The surface covered by this antibody Fv lies mainly toward the C-terminus of large ribosomal subunit protein uL14 from Saccharolobus solfataricus, where helices and loops present hydrophobic side chains among arginines and glutamates. All structures and binding effects described here are computed, and none is measured.

Target sequence: MSEKIQVLGSRKGLTPALQHYSVVNVADNSGGKEAMIIGVYGYRGVLRRVPFANIADMVMVSIKKGTPEVRKQKFRAVIVRQRMPYRRPDGTWISFEDNAVVIINPDGTPKGTEVRGPIAREAAERWPKIASLATLVV

Starting design: VH: QVQLVQSGAEVKKPGASVKVSCKASGYTFKWNFMHWVRQAPGQGLEWMGRILPKLGVAKYAPRLQDRVTMTRDTSTSTVYMELSSLRSEDTAVYYCARLYDESEDDYWGQGTTVTVSS VL: DVVMTQSPLSLPVTLGQPASISCKSSQSPELSDGTSSLHWFQQRPGQSPRRLIYKASERDSGVPDRFSGSGSGTDFTLKISRVEAEDVGVYYCMQQYSFRPTFGQGTRLEIK

The two are predicted to dock like this:
Amino acid sequence: MSEKIQVLGSRKGLTPALQHYSVVNVADNSGGKEAMIIGVYGYRGVLRRVPFANIADMVMVSIKKGTPEVRKQKFRAVIVRQRMPYRRPDGTWISFEDNAVVIINPDGTPKGTEVRGPIAREAAERWPKIASLATLVV
Amino acid sequence: QVQLVQSGAEVKKPGASVKVSCKASGYTFKWNFMHWVRQAPGQGLEWMGRILPKLGVAKYAPRLQDRVTMTRDTSTSTVYMELSSLRSEDTAVYYCARLYDESEDDYWGQGTTVTVSS
Amino acid sequence: DVVMTQSPLSLPVTLGQPASISCKSSQSPELSDGTSSLHWFQQRPGQSPRRLIYKASERDSGVPDRFSGSGSGTDFTLKISRVEAEDVGVYYCMQQYSFRPTFGQGTRLEIK
């Protein structure tokens, strides 16, 4: 499965929430470039329920493209950009041009030292240490 | 209209501290990084650090990390930069700026001249 | 730390002639979308800096089309096709690939 399955974003404005096997960009300098979502943390439900992941959620990813040190390994990550639009309390609709995550350590700190591109306000609020490495919050 | 209005010029002695303010208007203050950049007489631009007002999280240039502190007051849409243990080399014009890497315009304050002399 | 190196540092130009300023980055400022987070600023005498070009080649609003930016990888160029008197000042390149932007040394453009 390639990230081009996420060409689902070609269904503009109606991109589904992120789920198992969604391929996303890695927005940091942790060594990853692309990752596949293989789990969503904090999910609870009835047996066999398939969770969706949304902006600011912590997920488990498998690195699909990146340096040899990280490739094919599993990491925790935070969703910092998503194509699927969502509504903020002020009535504004927000969507990003891609889906992206930031890799984190088990203690919740970023694995990398820099974050590239914008991150959502929702991710910045929930994950201040990621916000401290961002260049732009939208 | 976006405006960044800075506090007035200051004359300080070596070893003192200075606190420069930057009052913002015309945009979403809390969610935009505010940068500080200084320029010594006849010299280029030196980035000092930046802060995200909503969260108060800041990052500083390594060379200044021990002496610079950035804070904000969201109720007045104002960012502060404090530089301690002043030296003559800190004589400069200090700018606050909203620096984007996107199509939106950048905005700079008018500058605050800080002179450090005995 | 990303070092930005400009050349020349001083650029005397005859009115109406072209000018070219080079900026080299110690690391590529290329973003994942293929664009470069490299910007050009102008500082006229006695004024605050103003951005002219963003993402290597895009002109900001109100910037005359005689200004153009180009480049990729680590090598970038600002060109002025026909220098006018109002173009006097210092020009800086800046990268903002990460949270810590860095500036070139500046190029002083003068009319000779």
């Amino acid at each position: 499965m390639s990230e081009k399955i996420q060409v689902l974003g070609s269904r503009k404005g109606l991109t589904p929430a992120l789920q198992h096997y969604s391929v996303v960009n890695v927005a940091d300098n942790s060594g990853g470039k692309e990752a596949m979502i293989i789990g969503v943390y904090g999910y609870r439900g009835v047996l066999r329920r398939v969770p969706f992941a949304n902006i600011a959620d912590m997920v488990m990813v498998s690195i699909k493209k990146g340096t040899p040190e990280v490739r094919k390994q599993k990491f925790r990550a935070v969703i910092v950009r998503q194509r699927m639009p969502y509504r903020r309390p002020d009535g504004t609709w927000i969507s990003f041009e891609d889906n992206a995550v930031v890799i984190i350590n088990p203690d919740g700190t970023p694995k990398g030292t820099e974050v590239r591109g914008p991150i959502a306000r929702e991710a910045a609020e929930r994950w201040p240490k990621i916000a401290s490495l961002a260049t732009l919050v939208v | 209209q976006v405006q960044l209005v800075q506090s007035g010029a200051e004359v300080k002695k070596p070893g003192a501290s200075v606190k420069v303010s930057c009052k913002a208007s015309g945009y979403t203050f809390k969610w935009n990084f505010m940068h500080w950049v200084r320029q010594a007489p006849g010299q280029g631009l030196e980035w000092m650090g930046r802060i995200l007002p909503k969260l108060g999280v800041a990052k500083y240039a390594p060379r200044l990390q021990d002496r610079v502190t950035m804070t904000r007051d969201t109720s007045t849409s104002t960012v502060y930069m404090e530089l301690s243990s002043l030296r003559s080399e800190d004589t400069a014009v200090y700018y606050c700026a909203r620096l984007y890497d996107e199509s939106e315009d950048d905005y700079w304050g008018q500058g605050t001249t800080v002179t450090v002399s005995s | 730390d990303v070092v930005m190196t400009q050349s020349p540092l001083s650029l005397p130009v005859t009115l109406g002639q072209p000018a070219s300023i080079s900026c080299k980055s110690s690391q590529s400022p290329e973003l994942s979308d293929g664009t470069s987070s490299l910007h050009w600023f102008q500082q006229r005498p006695g004024q605050s800096p103003r951005r002219l070009i963003y993402k290597a080649s895009e002109r900001d609003s109100g910037v005359p089309d005689r200004f153009s930016g180009s480049g990729s990888g680590t090598d970038f160029t600002l060109k002025i096709s026909r220098v006018e008197a109002e173009d006097v000042g210092v020009y800086y390149c800046m990268q903002q690939y990460s949270f810590r932007p860095t500036f070139g040394q500046g190029t002083r453009l003068e009319i000779k």

Numbering is sequential along each chain. Binder residues are marked heavy or light, and unmarked residues belong to the target. Initially, heavy Phe33 lies across Ala134 to Val137, while heavy Arg50 hydrogen-bonds to the backbone of Ser132 and Ala134. The starting design serves as the current lead until a variant improves on it.

Trial 1 combines light Pro29Leu, away from the target, with light Tyr97Phe, Ser98Thr and Phe99Pro, whose original residues touch Arg116, Glu114 and Leu133, respectively. The set is expected to leave the complex about as stable. Light Phe97 keeps the Arg116 packing without tyrosine's hydrogen bond, and light Pro99 touches Glu114 and Leu133, suggesting that the hydroxyl is dispensable.

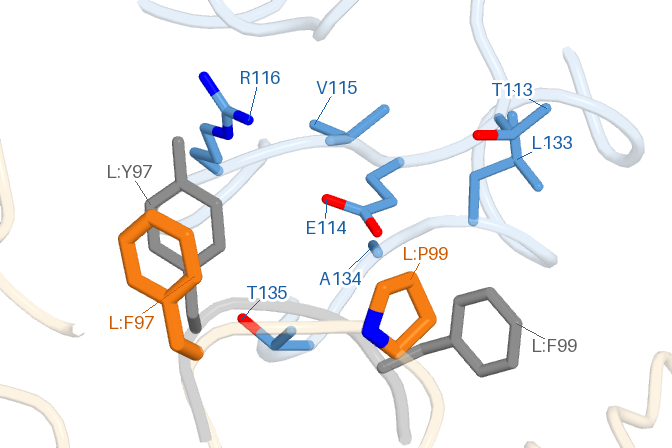
Light Phe99Pro and Tyr97Phe near Glu114, Arg116 and Leu133, with old side chains gray, new ones orange and target residues blue. Each close-up shows one of several predicted models, with close polar atoms joined by dashes; only those that persist from model to model count as bonds in the text.

Trial 2 makes heavy Trp31Glu, heavy Lys54Arg and light Phe99Met. The tryptophan covers Arg121, Glu125 and Val137, the lysine forms a salt bridge with Glu125, and the phenylalanine touches Leu133. Introduced into the binder, these substitutions give a predicted affinity that is severely compromised. No reliable binding mode emerges, though exchanging a large ring for a carboxylate near Glu125 is plausibly costly.

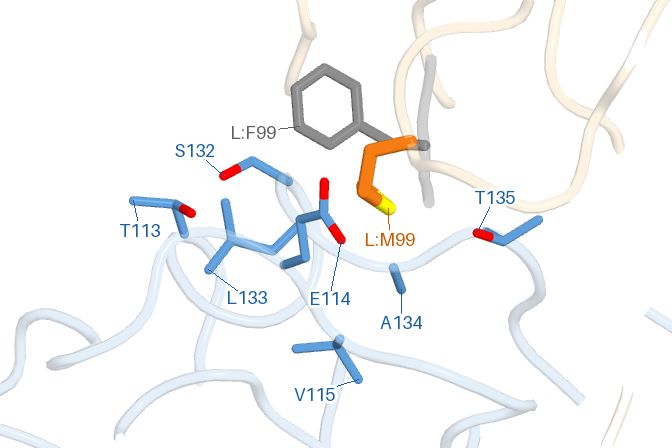
Light Phe99Met near Glu114 and Leu133.

Trial 3 introduces light Glu30Gln, Leu31Tyr and Glu58Lys at positions lacking persistent contacts. What this variant does to modelled binding is reduce it. Light Tyr31 reaches Arg116 and Gly117, but heavy Trp31 and Lys54 both lose Glu125, which may outweigh the gain.

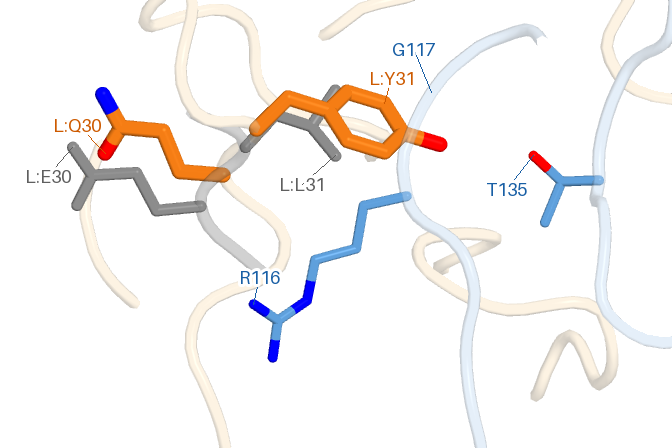
Light Leu31Tyr and Glu30Gln near Arg116 and Gly117.

Trial 4 makes heavy Lys54Asn, Lys59Ser and Tyr100Trp, replacing partners of Glu125, Ser132 and Leu136, respectively. The computed call is far worse. The binder cannot be placed with confidence, so contacts offer no explanation.

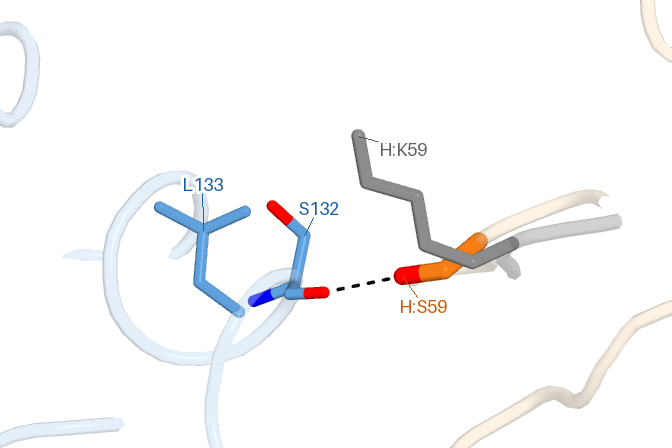
Heavy Lys59Ser near Ser132 and Leu133.

Trial 5 joins light Ser32Arg and Asp33Asn, at positions without lasting contacts, to light Tyr97Phe at Arg116. These substitutions are expected to strengthen the complex and are carried forward. Light Arg32 rests against Asn25 and hydrogen-bonds to the backbone of target Lys33, while light Phe97 stays on Arg116. The wider footprint or the loop's more positive charge may help.

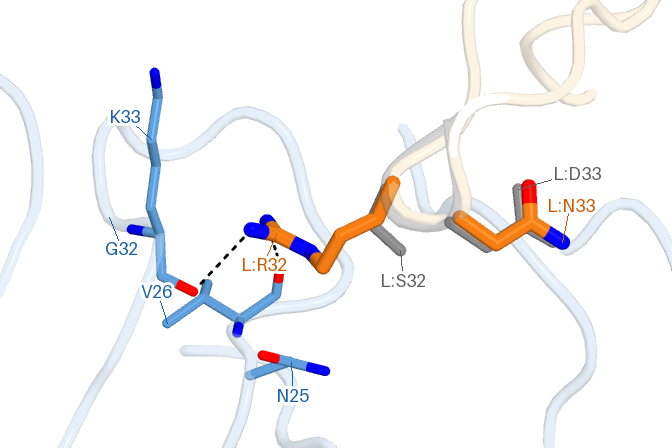
Light Ser32Arg and Asp33Asn near target Asn25 and Lys33.

Trial 6 makes heavy Lys59Gln at Ser132, light Arg32Thr at Asn25 and Lys33, and light Ser98Leu at Glu114. Together they give a predicted affinity that is roughly conserved. Light Thr32 only grazes the target and heavy Phe33 loses some packing, but new hydrogen bonds, from heavy Gln59 to Ser132 and the light Glu30 backbone to Arg116, may compensate.

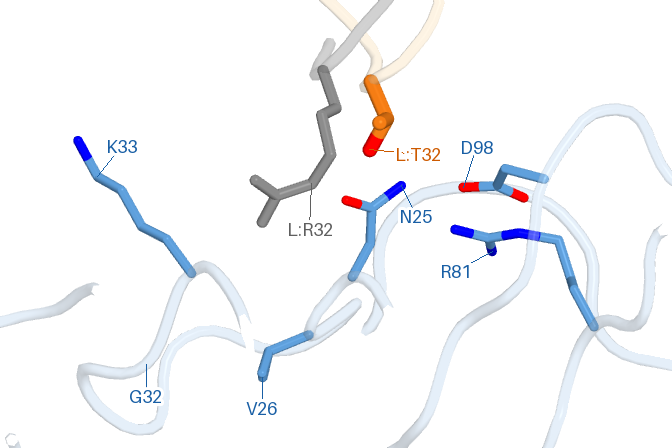
Light Arg32Thr near Asn25, Arg81 and Asp98.

Trial 7 combines heavy Asp101Pro, heavy Glu102Ala and light Phe99Val. The aspartate has no stable partner, the glutamate brushes Leu136, and the phenylalanine meets Leu133. The modelled effect, relative to the current lead, is improved binding, and all three are kept. Heavy Pro101 rests on Leu136, while light Val99 retains Leu133 and adds packing and a backbone hydrogen bond to Glu114. A closer fit at either site could be responsible.

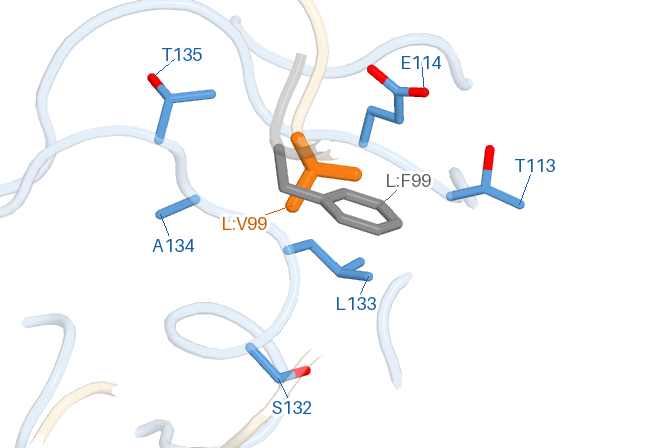
Light Phe99Val near Glu114 and Leu133.

Trial 8 makes heavy Trp31Tyr at Arg121, Glu125 and Val137, light Asn33Asp at a hydrogen bond to Glu97, light Val99Thr at Glu114 and Leu133, and light Ser36Ala outside the interface. The computed call is far worse. Heavy Tyr31 hydrogen-bonds to Glu125 but misses Val137, light Thr99 loses Glu114, and the heavy Lys54 salt bridge breaks. Repulsion probably contributes, since light Asp33 approaches Glu97 and light Arg32 approaches Arg81.

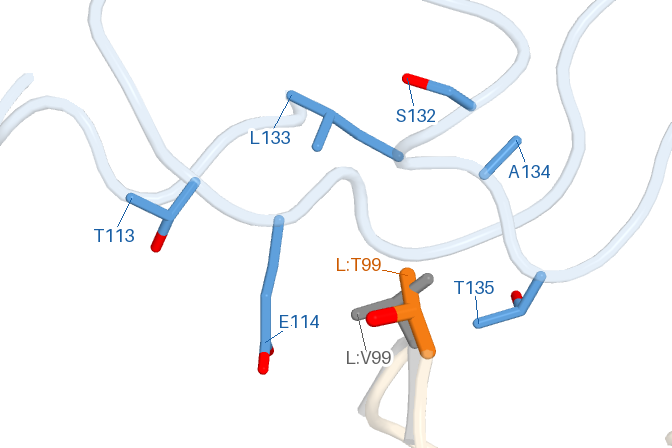
Light Val99Thr near Glu114 and Leu133.

Trial 9 combines heavy Lys30Asp and Ala102Glu, at noncontacting positions, with heavy Tyr100His at Leu136 and light Leu31Tyr, where leucine skims Arg116 and Gly117. The complex is expected to remain about as strong. Heavy His100 and Glu102 meet Leu136 and light Tyr31 meets Gly117, perhaps balancing loss of the heavy Lys54 salt bridge.

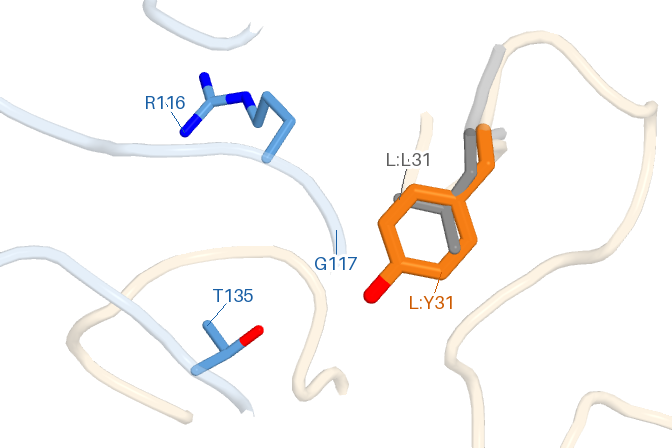
Light Leu31Tyr near Arg116 and Gly117.

Trial 10 repeats light Leu31Tyr beside Arg116 and Gly117, adding heavy Ala58Thr and light Ser37Gly at positions clear of the target. The resulting predicted affinity is essentially conserved. Heavy Thr58 only brushes Ser132, as light Tyr31 does Gly117, so little extra surface is likely buried.

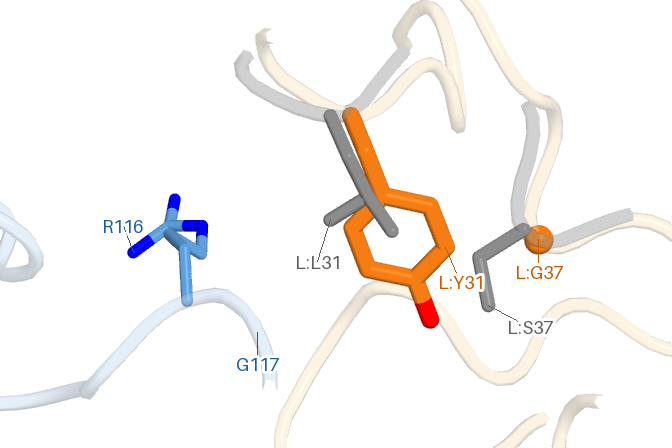
Light Leu31Tyr and Ser37Gly near Arg116 and Gly117.

Trial 11 makes heavy Trp31Tyr at Arg121, Glu125 and Val137, heavy Tyr100Asn at Leu136, and heavy Met34Leu off the interface. This variant does essentially nothing to modelled binding. Heavy Asn100 scarcely reaches Leu136, and the heavy Lys54 salt bridge is lost. Heavy Tyr31 hydrogen-bonds to Glu125 and heavy Leu52 takes over Val137, possibly making up for the smaller ring.

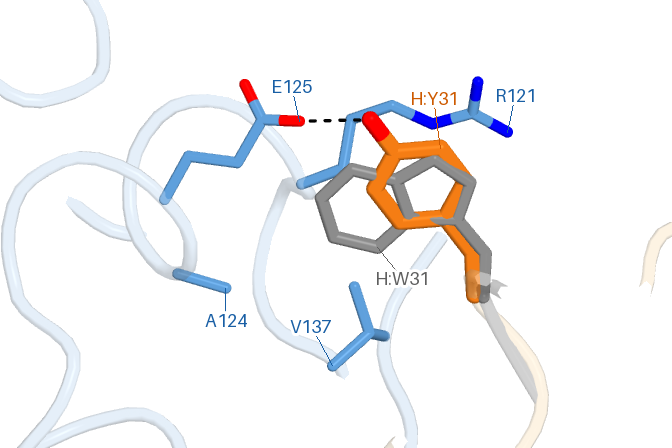
Heavy Trp31Tyr near Arg121, Glu125 and Val137.

Trial 12 combines heavy Trp31Tyr, on that same patch, with light Arg32Lys at Asn25 and heavy Ala102Asp at a noncontacting position. The computed call is slightly worse. Light Lys32 stays against Asn25, and heavy Tyr31 again bonds to Glu125. The cost may arise as heavy Leu55 shifts from Ala124 and Glu125 to Pro128 and heavy Lys54 loses its salt bridge.

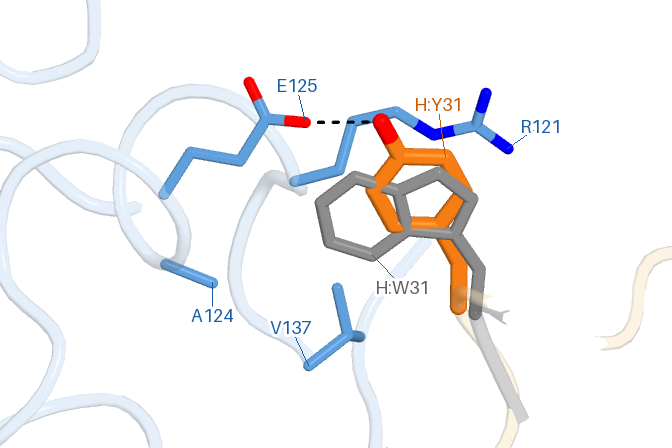
Heavy Trp31Tyr near Arg121, Ala124 and Glu125.

Trial 13 again places heavy Trp31Tyr on that patch, with heavy Asn32Asp off the interface and heavy Tyr100Asp at Leu136. The set is expected to weaken the complex. Heavy Tyr31 retains tryptophan's partners, but heavy Asp100 hardly touches Leu136 and the heavy Lys54 salt bridge disappears. Trial 11 tolerates similar losses, so the added negative charge is a likelier cause.

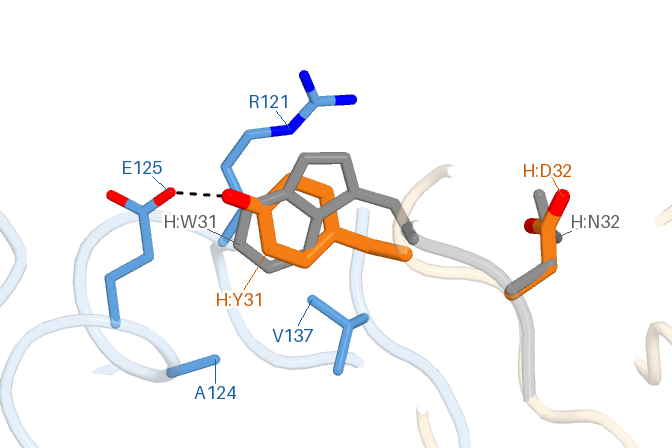
Heavy Trp31Tyr and Asn32Asp near Arg121, Glu125 and Val137.

Trial 14 makes heavy Tyr100His at Leu136, light Leu31Tyr beside Arg116 and Gly117, and light Val99Pro at Glu114 and Leu133. These give a predicted affinity that is slightly compromised. All three new residues pack against the target, but light 98 and 99 lose their hydrogen bonds to Glu114, perhaps because proline lacks a backbone NH.

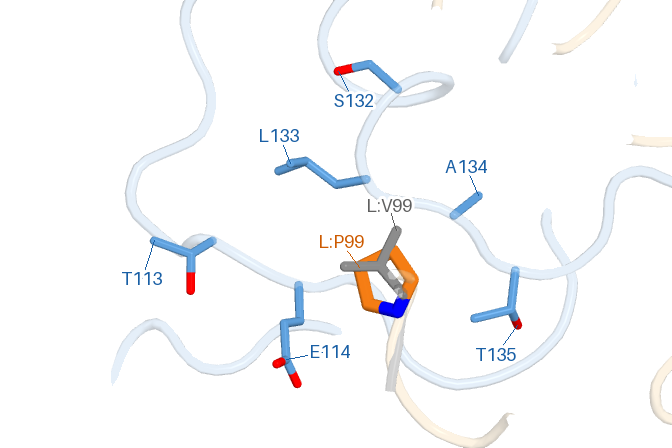
Light Val99Pro near Glu114, Leu133 and Thr135.

Trial 15 introduces heavy Thr28Asn, Ala58Thr, Tyr100Asn and Ala102Glu. The threonine grazes Arg121, the tyrosine rests on Leu136, and neither alanine holds a contact. The effect on modelled binding is a slight improvement, and this variant becomes the current lead. Heavy Glu102 lies along Pro118 and Leu136, while the other new residues touch only marginally. That packing may help, although all but heavy Thr28Asn also occur in neutral trials.

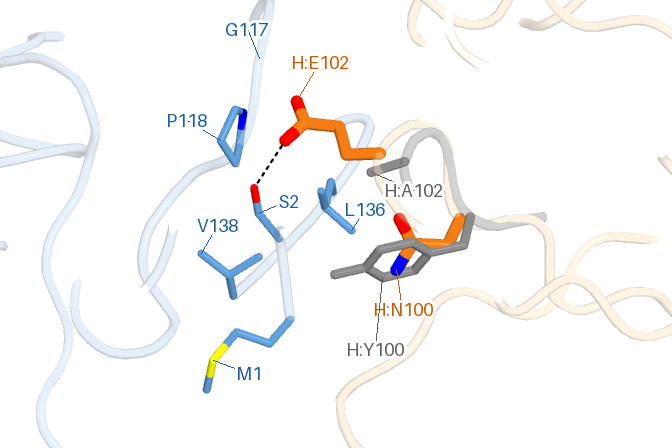
Heavy Ala102Glu and Tyr100Asn near Pro118 and Leu136.

Trial 16 makes heavy Trp31Gln at Arg121, Glu125 and Val137, heavy Glu102Tyr at Pro118 and Leu136, light Arg32His at Asn25, and heavy Ser103Met outside the interface. The computed call is far worse. Hydrogen bonds form from heavy Gln31 to Arg121 and Glu125, heavy Tyr102 to Glu97, and light His32 to Asn25. They apparently cannot replace the nonpolar packing lost between heavy 31 and Val137, heavy Leu55 and Ala124, and heavy Val57 and Pro128.

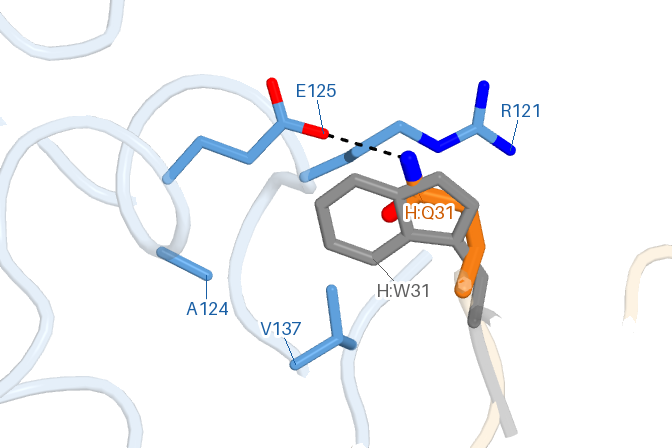
Heavy Trp31Gln near Arg121, Glu125 and Val137.

Trial 17 combines heavy Glu104Pro, clear of the target, with light Ser98Thr and Val99Pro, where both original residues hydrogen-bond to Glu114 and valine also touches Leu133. The set is expected to leave the complex about as strong. Both light positions pack without those bonds, and new backbone hydrogen bonds from light Ser28 and Glu30 to Arg116 may offset the loss.

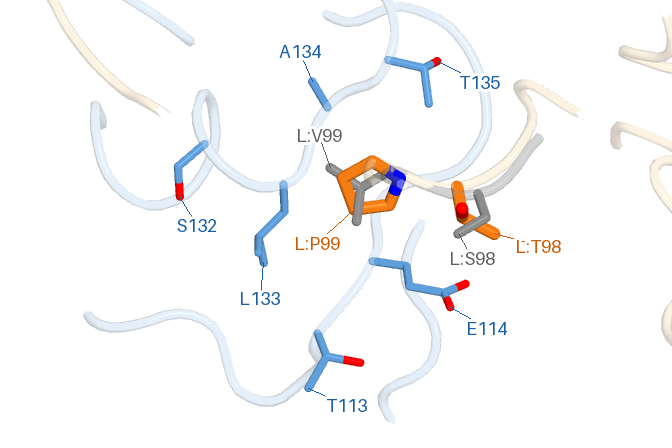
Light Val99Pro and Ser98Thr near Glu114 and Leu133.

The best design is that of trial 15, predicted to bind far better than the start. It carries heavy Thr28Asn, Ala58Thr, Tyr100Asn and Asp101Pro, with light Ser32Arg, Asp33Asn, Tyr97Phe and Phe99Val. Heavy 102 is back to its original glutamate.

Final design: VH: QVQLVQSGAEVKKPGASVKVSCKASGYNFKWNFMHWVRQAPGQGLEWMGRILPKLGVTKYAPRLQDRVTMTRDTSTSTVYMELSSLRSEDTAVYYCARLNPESEDDYWGQGTTVTVSS VL: DVVMTQSPLSLPVTLGQPASISCKSSQSPELRNGTSSLHWFQQRPGQSPRRLIYKASERDSGVPDRFSGSGSGTDFTLKISRVEAEDVGVYYCMQQFSVRPTFGQGTRLEIK

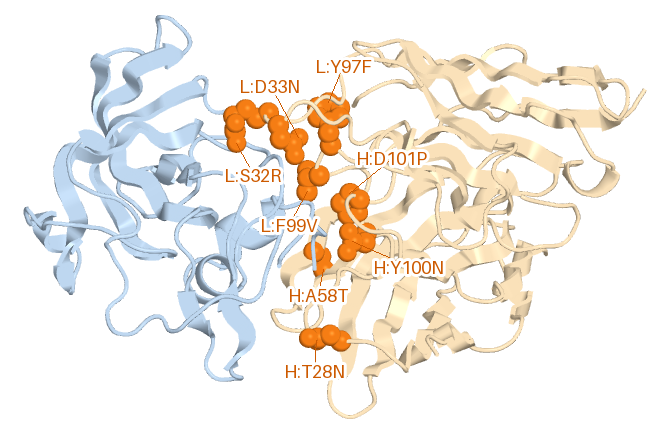
The final complex, with the target pale blue, the binder pale orange and side chains that differ from the start as orange spheres.

The predictions favor nonpolar coverage of the target's C-terminal surface, although no trial isolates a single substitution. Aromatic heavy Trp31 and Phe33 cover Arg121, Glu125 and Ala134 to Val137, aliphatic heavy Leu55 and Val57 meet the helices, and heavy Pro101 and Glu102 cover Leu136. Heavy Arg50 donates hydrogen bonds to the target backbone. In the light chain, the favored arrangement is an aromatic ring at 97 against Arg116, serine at 98 and compact valine at 99 bonding to Glu114, and arginine at 32 and neutral asparagine at 33 facing Asn25 and Glu97. Heavy 100 need not be aromatic, and the heavy Lys54 salt bridge appears dispensable. The predictions argue against sets that put glutamate or glutamine at heavy 31, bring like charges together near Glu97 or Glu125, or trade nonpolar packing for extra hydrogen bonds.